Target, an actinomycete MaoC dehydratase-like protein: MTPRIPQEFDDIPFAALVPGSVHTGRYPVTTELVAAYDRLTGSGPARADGVAPSSVFSTFDPVYRAMGGRMEQGSVHVGQRILPFADARVGDVLDVTVTVAEAAYVRDRPTVVLEVDYRRGDELVARTRSTILWGFSS

Starting minibinder, 86 residues: PRREITYTFPRPGAAERLFRRIRSGEIDASRFGLTQETVAALSSLPPGDLVFALKAAAAASEARPEEEEVELIADEPLRITRRPLD

Predicted structure:
Amino acid sequence: MTPRIPQEFDDIPFAALVPGSVHTGRYPVTTELVAAYDRLTGSGPARADGVAPSSVFSTFDPVYRAMGGRMEQGSVHVGQRILPFADARVGDVLDVTVTVAEAAYVRDRPTVVLEVDYRRGDELVARTRSTILWGFSS
Amino acid sequence: PRREITYTFPRPGAAERLFRRIRSGEIDASRFGLTQETVAALSSLPPGDLVFALKAAAAASEARPEEEEVELIADEPLRITRRPLD
């Protein structure tokens, strides 16, 4: 079973992104999620049972759920930073906070930076920071 | 020890171009730790899911140098850094 982008979301146009805006959601860490990521990588995990690989934070699914939309068609992924401060475990339901850290034209390119925090209560489990050329190829 | 991982495609569109070449069979998916079944499943997804799959495969790899630039395919470099948290 592979991870997938939810198809129930509409595109968010670049013009609708508000720099500094914050969106919240949830990210359940399930047995099915971990199994999907292990299958996707084709590896046997070197992790303790029930611990999710840090790759579960590279997906945009919880980001789209928090924002109520997805990136425009033709968006281009430039890069991503993944900071796994603590283990995510099966059974966790992480609180997701998405901040639109930047949304501006940089050298005439529609550039968006999304910063995403994943929390278990007060504990910051992981943070990602993704740079995207939003709708660039459409 | 926990590490920050950064993936950067210095050339815009590199991930999307790489995805097309893997889907077409020009590039062997096994070079990235992907099975043909996985590639087929990913072919029904937007290109961003291929970037996710490539990053997931890289994250599952053996210990790597702290900083490196990997040329995945000719003229499509991927920069990876792994630095200690804090």
């Amino acid at each position: 079973m592979t991870p997938r982008i939810p198809q129930e979301f509409d595109d968010i146009p670049f013009a609708a992104l508000v720099p500094g805006s914050v969106h919240t959601g949830r990210y359940p860490v399930t047995t099915e999620l971990v199994a999907a990521y292990d299958r996707l990588t084709g590896s046997g995990p070197a992790r303790a049972d029930g611990v999710a690989p840090s790759s579960v934070f590279s997906t945009f699914d919880p980001v789209y759920r928090a924002m109520g939309g997805r990136m425009e068609q033709g968006s281009v992924h430039v890069g991503q930073r993944i900071l796994p401060f603590a283990d995510a475990r099966v059974g966790d339901v992480l609180d997701v906070t998405v901040t639109v850290a930047e949304a501006a034209y940089v050298r005439d390119r529609p550039t968006v930076v999304l910063e995403v925090d994943y929390r278990r209560g007060d504990e910051l489990v992981a943070r990602t920071r993704s740079t995207i050329l939003w709708g660039f190829s459409s | 020890p926990r590490r920050e991982i950064t993936y950067t495609f210095p050339r815009p569109g590199a991930a999307e171009r790489l995805f097309r070449r893997i889907r077409s069979g020009e590039i062997d998916a096994s070079r990235f730790g992907l099975t043909q079944e996985t590639v087929a499943a990913l072919s029904s997804l937007p290109p961003g899911d291929l970037v996710f799959a490539l990053k997931a495969a890289a994250a599952a790899s053996e210990a790597r140098p702290e900083e490196e630039e990997v040329e995945l395919i000719a003229d499509e470099p991927l920069r990876i850094t792994r630095r200690p948290l804090d």

The site has two main parts. The binder's first strand and the following loop pair with the target strand spanning Val78 to Ile82, while binder helices lie against target Tyr37, Leu40, Thr41 and His77. All structures and binding effects here are computed estimates awaiting experimental confirmation. Swaps always refer to the binder, and each trial is compared with the baseline, the best design so far.

In trial 1, p.Glu4Arg + p.Phe9Leu appears, in the model, highly detrimental to binding. Binder Glu4 forms a salt bridge with target Arg81, and Phe9 makes a backbone hydrogen bond to target Val78. The variant cannot be placed reliably. Repulsion between the arginines is plausible, although the second swap may contribute.

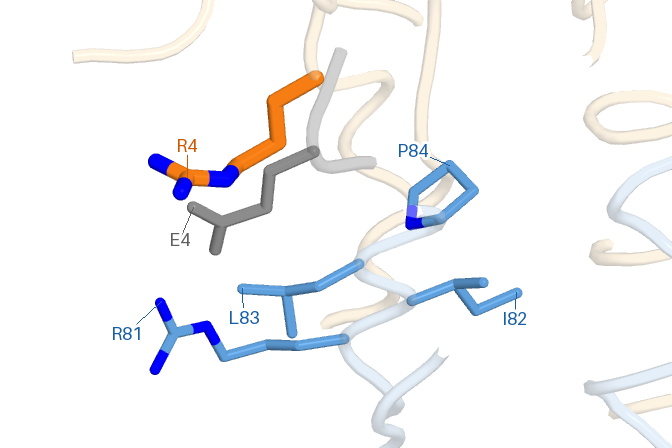
Swap p.Glu4Arg, overlaid on the earlier pose near target Arg81 and Leu83, with the old side chain gray, the new one orange and target residues blue. The close-ups each come from a single predicted structure, whose polar contacts are dashed; the text counts only contacts that most of the models share.

Once p.Tyr7Phe + p.Ser44Glu + p.Ala56Asp is made in trial 2, the binder is expected to grip more loosely than the baseline. Binder Tyr7 pairs with the backbone of target Gln80, Ser44 has no lasting partner, and Ala56 grazes target Leu40. A charge near that leucine may be costly, but the new pose is uncertain.

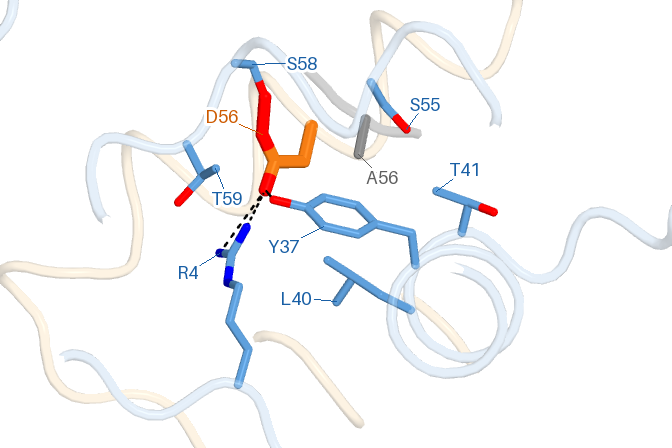
Swap p.Ala56Asp with target Tyr37, Leu40 and Ser55.

For trial 3, calculations indicate that p.Ile5Val + p.Ala40Glu + p.Ala56Asp disfavors complex formation. Binder Ile5 pairs with target Ile82 through its backbone, which valine could also do, and Ala40 lies off the interface. No dependable pose emerges, and the recurrence of Asp56 makes it a suspect.

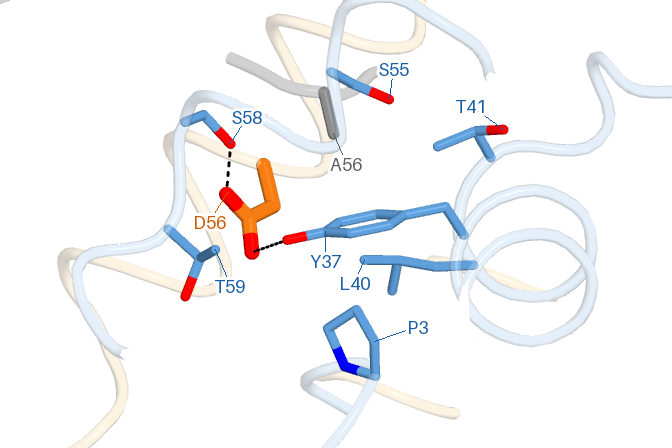
Swap p.Ala56Asp with target Leu40, Thr41 and Ser58.

Trial 4 sets p.Gly33Gln + p.Ala57Thr + p.Arg83Asp against the baseline, and the computed outcome is strongly negative for binding. Binder Gly33 and Ala57 only brush target Thr41, and Arg83 makes no stable contact. The variant's placement is unresolved, and these sparse contacts do not explain the loss.

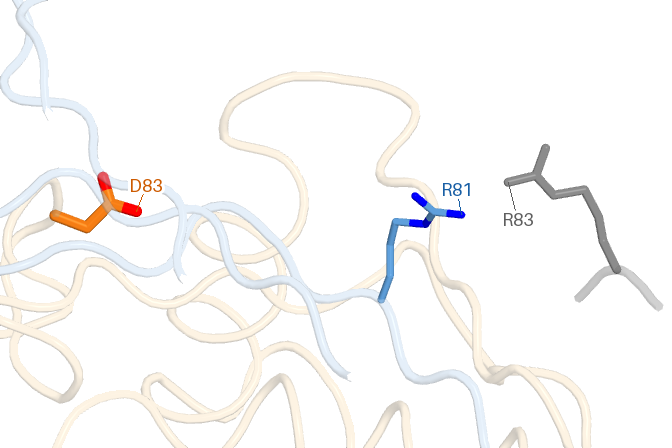
Swap p.Arg83Asp, overlaid on the earlier pose near target Arg81.

In trial 5, p.Arg2Gln + p.Asp49Ser + p.Leu85Gln is predicted to weaken binding greatly. Binder Arg2 forms a salt bridge with target Asp87, Leu85 rests on target Leu83, Pro84 and Phe85, and Asp49 skims target Arg4. The model finds no reliable arrangement, perhaps because the glutamines supply neither the charge nor the nonpolar surface.

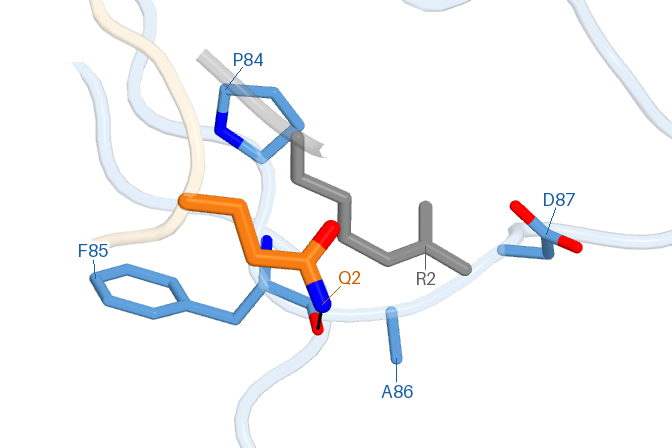
Swap p.Arg2Gln with target Phe85, Ala86 and Asp87.

In trial 6, p.Arg2Tyr + p.Gly13Ser + p.Leu85Lys appears very harmful to predicted binding. Binder Gly13 has only marginal contact with target Val76. The pose is again undetermined, and the likelier liabilities are the missing charge opposite target Asp87 and a lysine on the nonpolar patch.

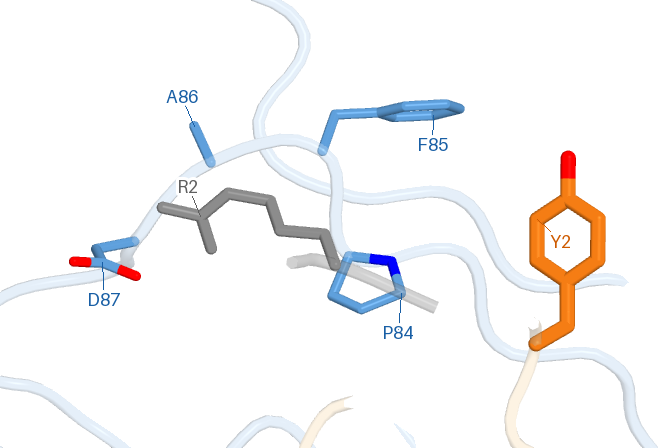
Swap p.Arg2Tyr, overlaid on the earlier pose near target Phe85 and Asp87.

With p.Thr38Ile + p.Leu45Met + p.Leu85Phe in trial 7, the binder should, by calculation, hold the target less tightly. Binder Ile38 packs more fully than threonine against target Arg39 and Leu40, Met45 loses a faint contact with target Pro3, and Phe85 covers the same patch as leucine. These contacts do not account for the decline.

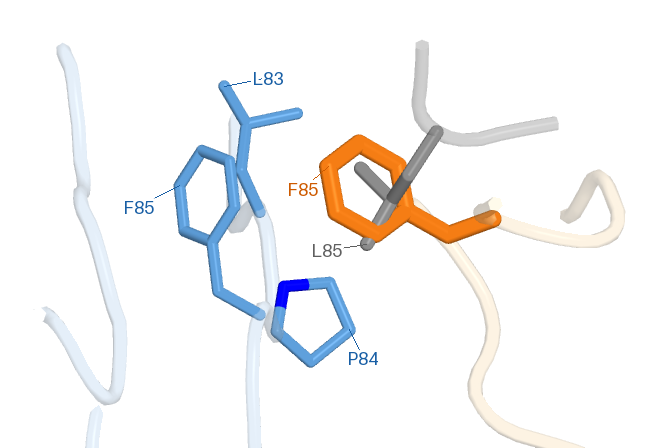
Swap p.Leu85Phe with target Leu83, Pro84 and Phe85.

For trial 8, calculations indicate that p.Phe52Leu + p.Ile73Leu + p.Ala74Pro favors complex formation. Binder Phe52 lies against target Tyr37, Leu40, Ser58 and Thr59, whereas Leu52 meets target Pro3, Arg4 and Ile5. Binder Asp49 gains a salt bridge to target Arg4, and Leu34 reaches target Leu40. The smaller side chain may let the helix settle differently, although positions 73 and 74, away from the target, could act through the fold. This variant becomes the baseline.

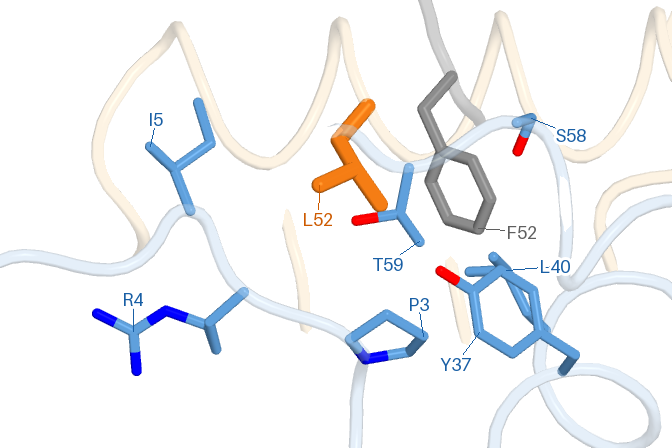
Swap p.Phe52Leu with target Pro3, Arg4, Ile5, Tyr37 and Leu40.

Trial 9 compares p.Leu45Ser + p.Gly48Asp with that baseline, and the computed outcome is positive for binding. Binder Leu45 leans on target Arg4 and Gly48 grazes target Ile5, but neither replacement keeps a steady partner. Binder Leu34 also leaves target Leu40. Polar side chains may suit exposed positions, but the contacts leave the gain unexplained. Both swaps are carried forward.

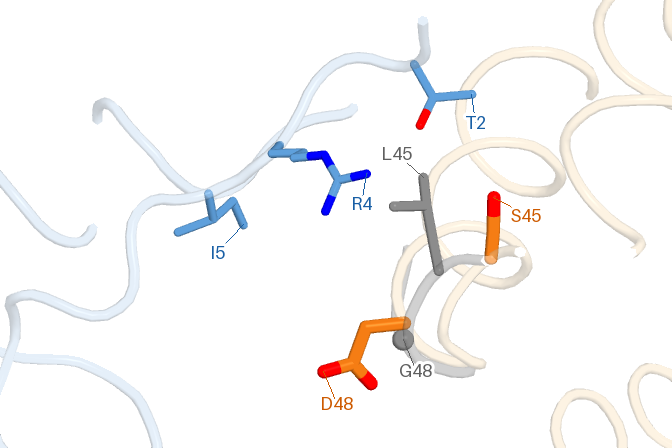
Swaps p.Leu45Ser + p.Gly48Asp with target Thr2, Arg4 and Ile5.

In trial 10, p.Ile5Tyr + p.Phe9Tyr + p.Gly33His is predicted to weaken binding sharply. Both tyrosines retain the backbone bonds to target Ile82 and Val78, and His33 brushes target Leu40 instead of Thr41. However, binder Thr35 and Ala59 lose hydrogen bonds to target Leu40 and Ser54, suggesting that added bulk unsettles the neighboring contacts.

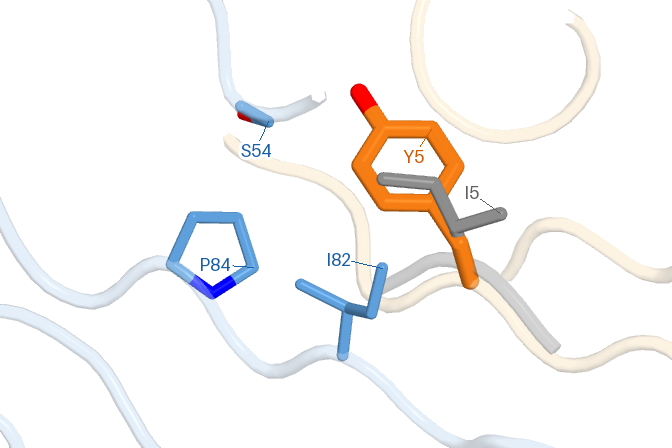
Swap p.Ile5Tyr with target Ser54, Ile82 and Pro84.

In trial 11, p.Tyr7Ile + p.Ala56Leu appears markedly detrimental to modelled binding. Binder Ile7 keeps the backbone bond to target Gln80 but loses tyrosine's packing there, and Leu56 loses alanine's contact with target Tyr37. The binder shifts, possibly because leucine does not fit where alanine does.

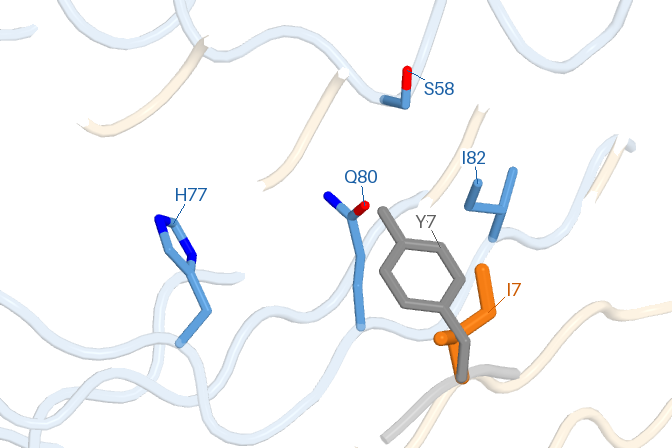
Swap p.Tyr7Ile with target His77, Gln80 and Ile82.

Once p.Ile5Ser + p.Ala53Leu + p.Glu62Tyr is made in trial 12, the expected grip is far looser. In the baseline, binder Ile5 pairs with target Ile82, Ala53 lies near target Leu40, and Glu62 forms a salt bridge with target Arg47. The variant has no trustworthy pose. Tyrosine cannot keep that bridge, and serine favors strands less than isoleucine does, so either could matter.

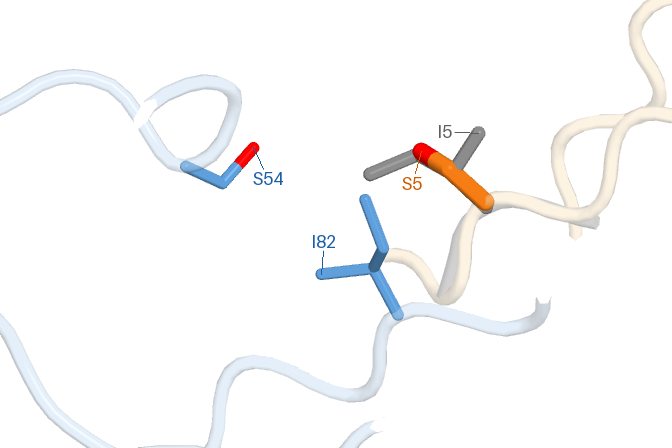
Swap p.Ile5Ser with target Ser54 and Ile82.

For trial 13, calculations indicate that p.Arg3Thr + p.Ala40Glu strongly disfavors complex formation. Binder position 3 stays at the fringe of target Ile82 and Pro84, and position 40 still has no steady partner. Elsewhere, binder Arg2, Pro12 and Thr35 lose contacts with target Pro84, Val76 and Arg39, respectively. Any cause is probably indirect.

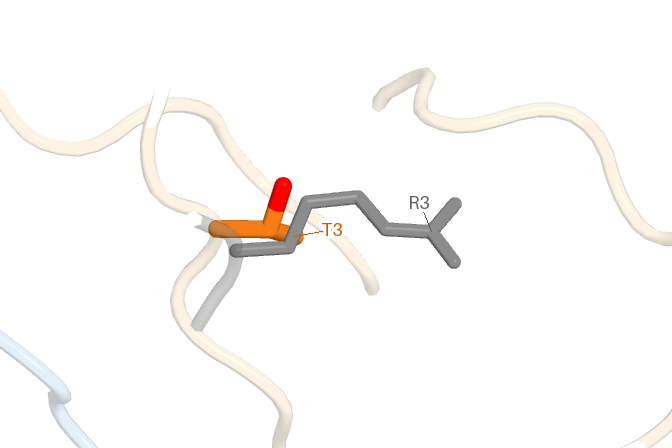
Swap p.Arg3Thr, with no target residue near enough to draw.

Trial 14 tests p.Tyr7Phe + p.Lys55Ala + p.Ala56Asp, with a computed outcome that is heavily negative for binding. Binder Tyr7 packs against target Gln80, Lys55 hydrogen-bonds to target His77, and Ala56 sits against target Tyr37. The new arrangement is uncertain, but alanine cannot supply lysine's side-chain bond, which may compound any penalty from Asp56.

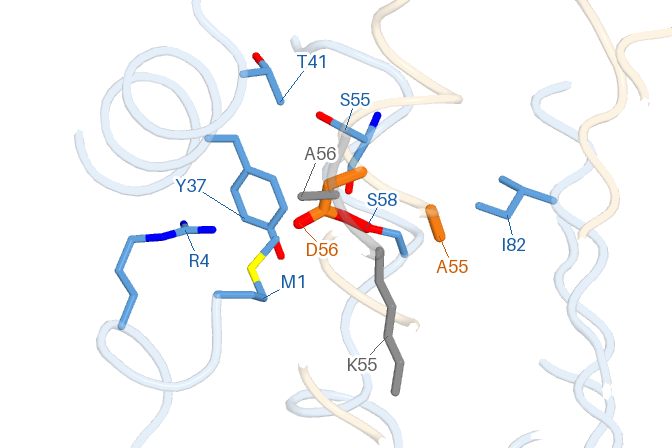
Swaps p.Lys55Ala + p.Ala56Asp with target Tyr37, Ser55 and Ser58.

In trial 15, p.Phe9Arg + p.Lys55Ala + p.Leu85Phe is predicted to weaken binding severely. The swaps affect the binder residues facing target Val78, His77 and the patch around Pro84, and no convincing pose results. Binder Phe85 covers that patch in trial 7, so the charge at position 9 or the loss of Lys55 seems more suspect.

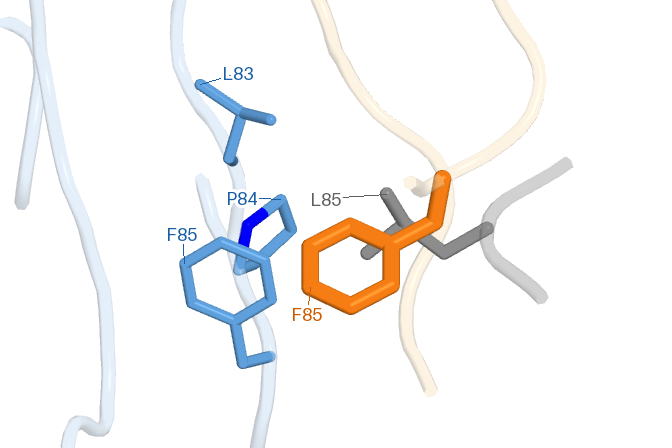
Swap p.Leu85Phe, overlaid on the earlier pose near target Leu83, Pro84 and Phe85.

In trial 16, p.Ile5Val + p.Ser45Met + p.Ala58Leu appears beneficial to predicted binding. Binder Val5 preserves the backbone bond to target Ile82, Met45 just reaches target Thr2, and Leu58 has no steady partner. Binder Arg2 gains a hydrogen bond to the backbone of target Pro84, Pro12 moves from target Val76 to Leu133, and Leu34 regains target Leu40, while Asp49 loses its salt bridge. A subtle reseating may explain the gain, though no single swap can be credited. Valine's presence here also points to the other swaps in trial 3. This variant becomes the baseline.

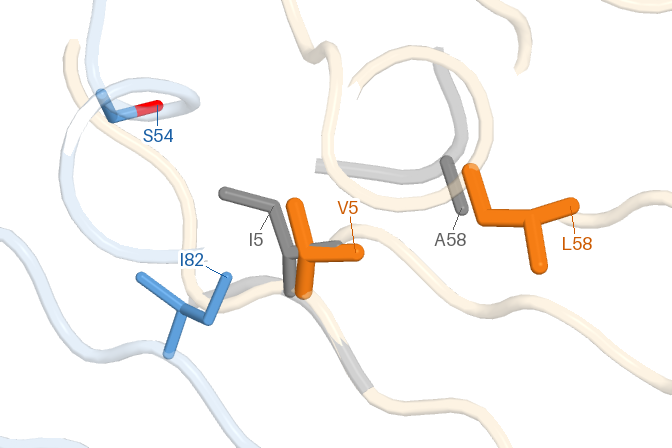
Swaps p.Ile5Val + p.Ala58Leu with target Ser54 and Ile82.

With p.Tyr7Phe + p.Ala40Glu + p.Ala56Asp in trial 17, the binder is expected to grip much more loosely. Binder Phe7 keeps the backbone bond to target Gln80 without the packing, and Glu40 remains unpartnered. Asp56 trades contact with target Tyr37 for a hydrogen bond to target Ser58, while binder Leu34 and Thr35 both lose target Leu40. The new bond may not repay the cost of confining a charge.

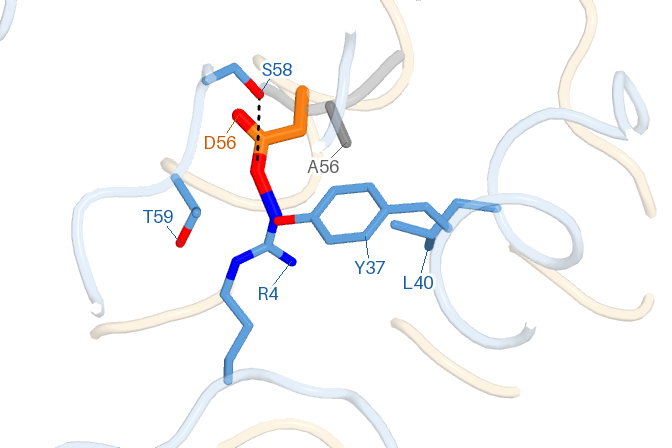
Swap p.Ala56Asp with target Tyr37, Leu40 and Ser58.

The best design is that of trial 16, which incorporates trials 8 and 9 and is predicted to bind far better than the starting binder, with a confidently modelled interface.

Final sequence: PRREVTYTFPRPGAAERLFRRIRSGEIDASRFGLTQETVAALSSMPPDDLVLALKAALAASEARPEEEEVELLPDEPLRITRRPLD

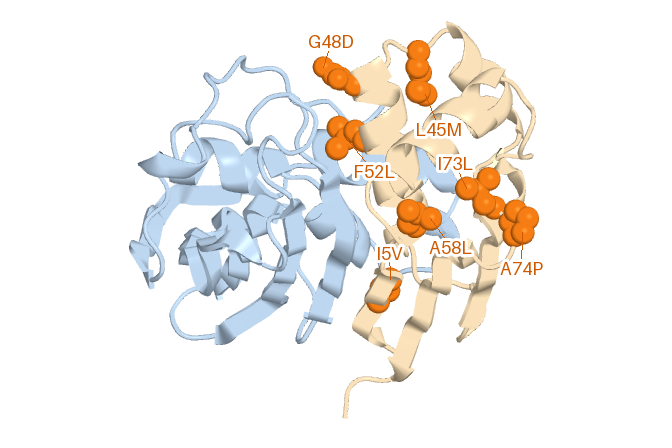
The final complex, with the target pale blue, the binder pale orange and side chains that differ from the start as orange spheres.

The predictions favor a binder that pairs its backbone with target Val78, Gln80 and Ile82, using Phe9, Tyr7 and a branched aliphatic residue at position 5. Complementary charges surround this pairing: binder Arg2 meets target Asp87, Glu4 meets target Arg81, and Glu62 meets target Arg47. Binder Lys55 supplies a hydrogen bond to target His77. Nonpolar packing comes from binder Leu85 on target Leu83 to Phe85, Pro12 on target Leu133 and Phe136, and Leu52 on target Pro3, Arg4 and Thr59. Binder Leu34, Thr35, Thr38 and Ala53 gather around target Leu40, and the small Ala56 fits against target Tyr37.

The predictions argue against charge or bulk at binder position 56, polar residues at 85, replacing Tyr7, Phe9 or Lys55, and removing the charges at 2, 4 and 62. Binder Glu40 also occurs only in poorer variants, despite lying off the interface. Because every trial combines swaps, these preferences remain inferences about individual positions.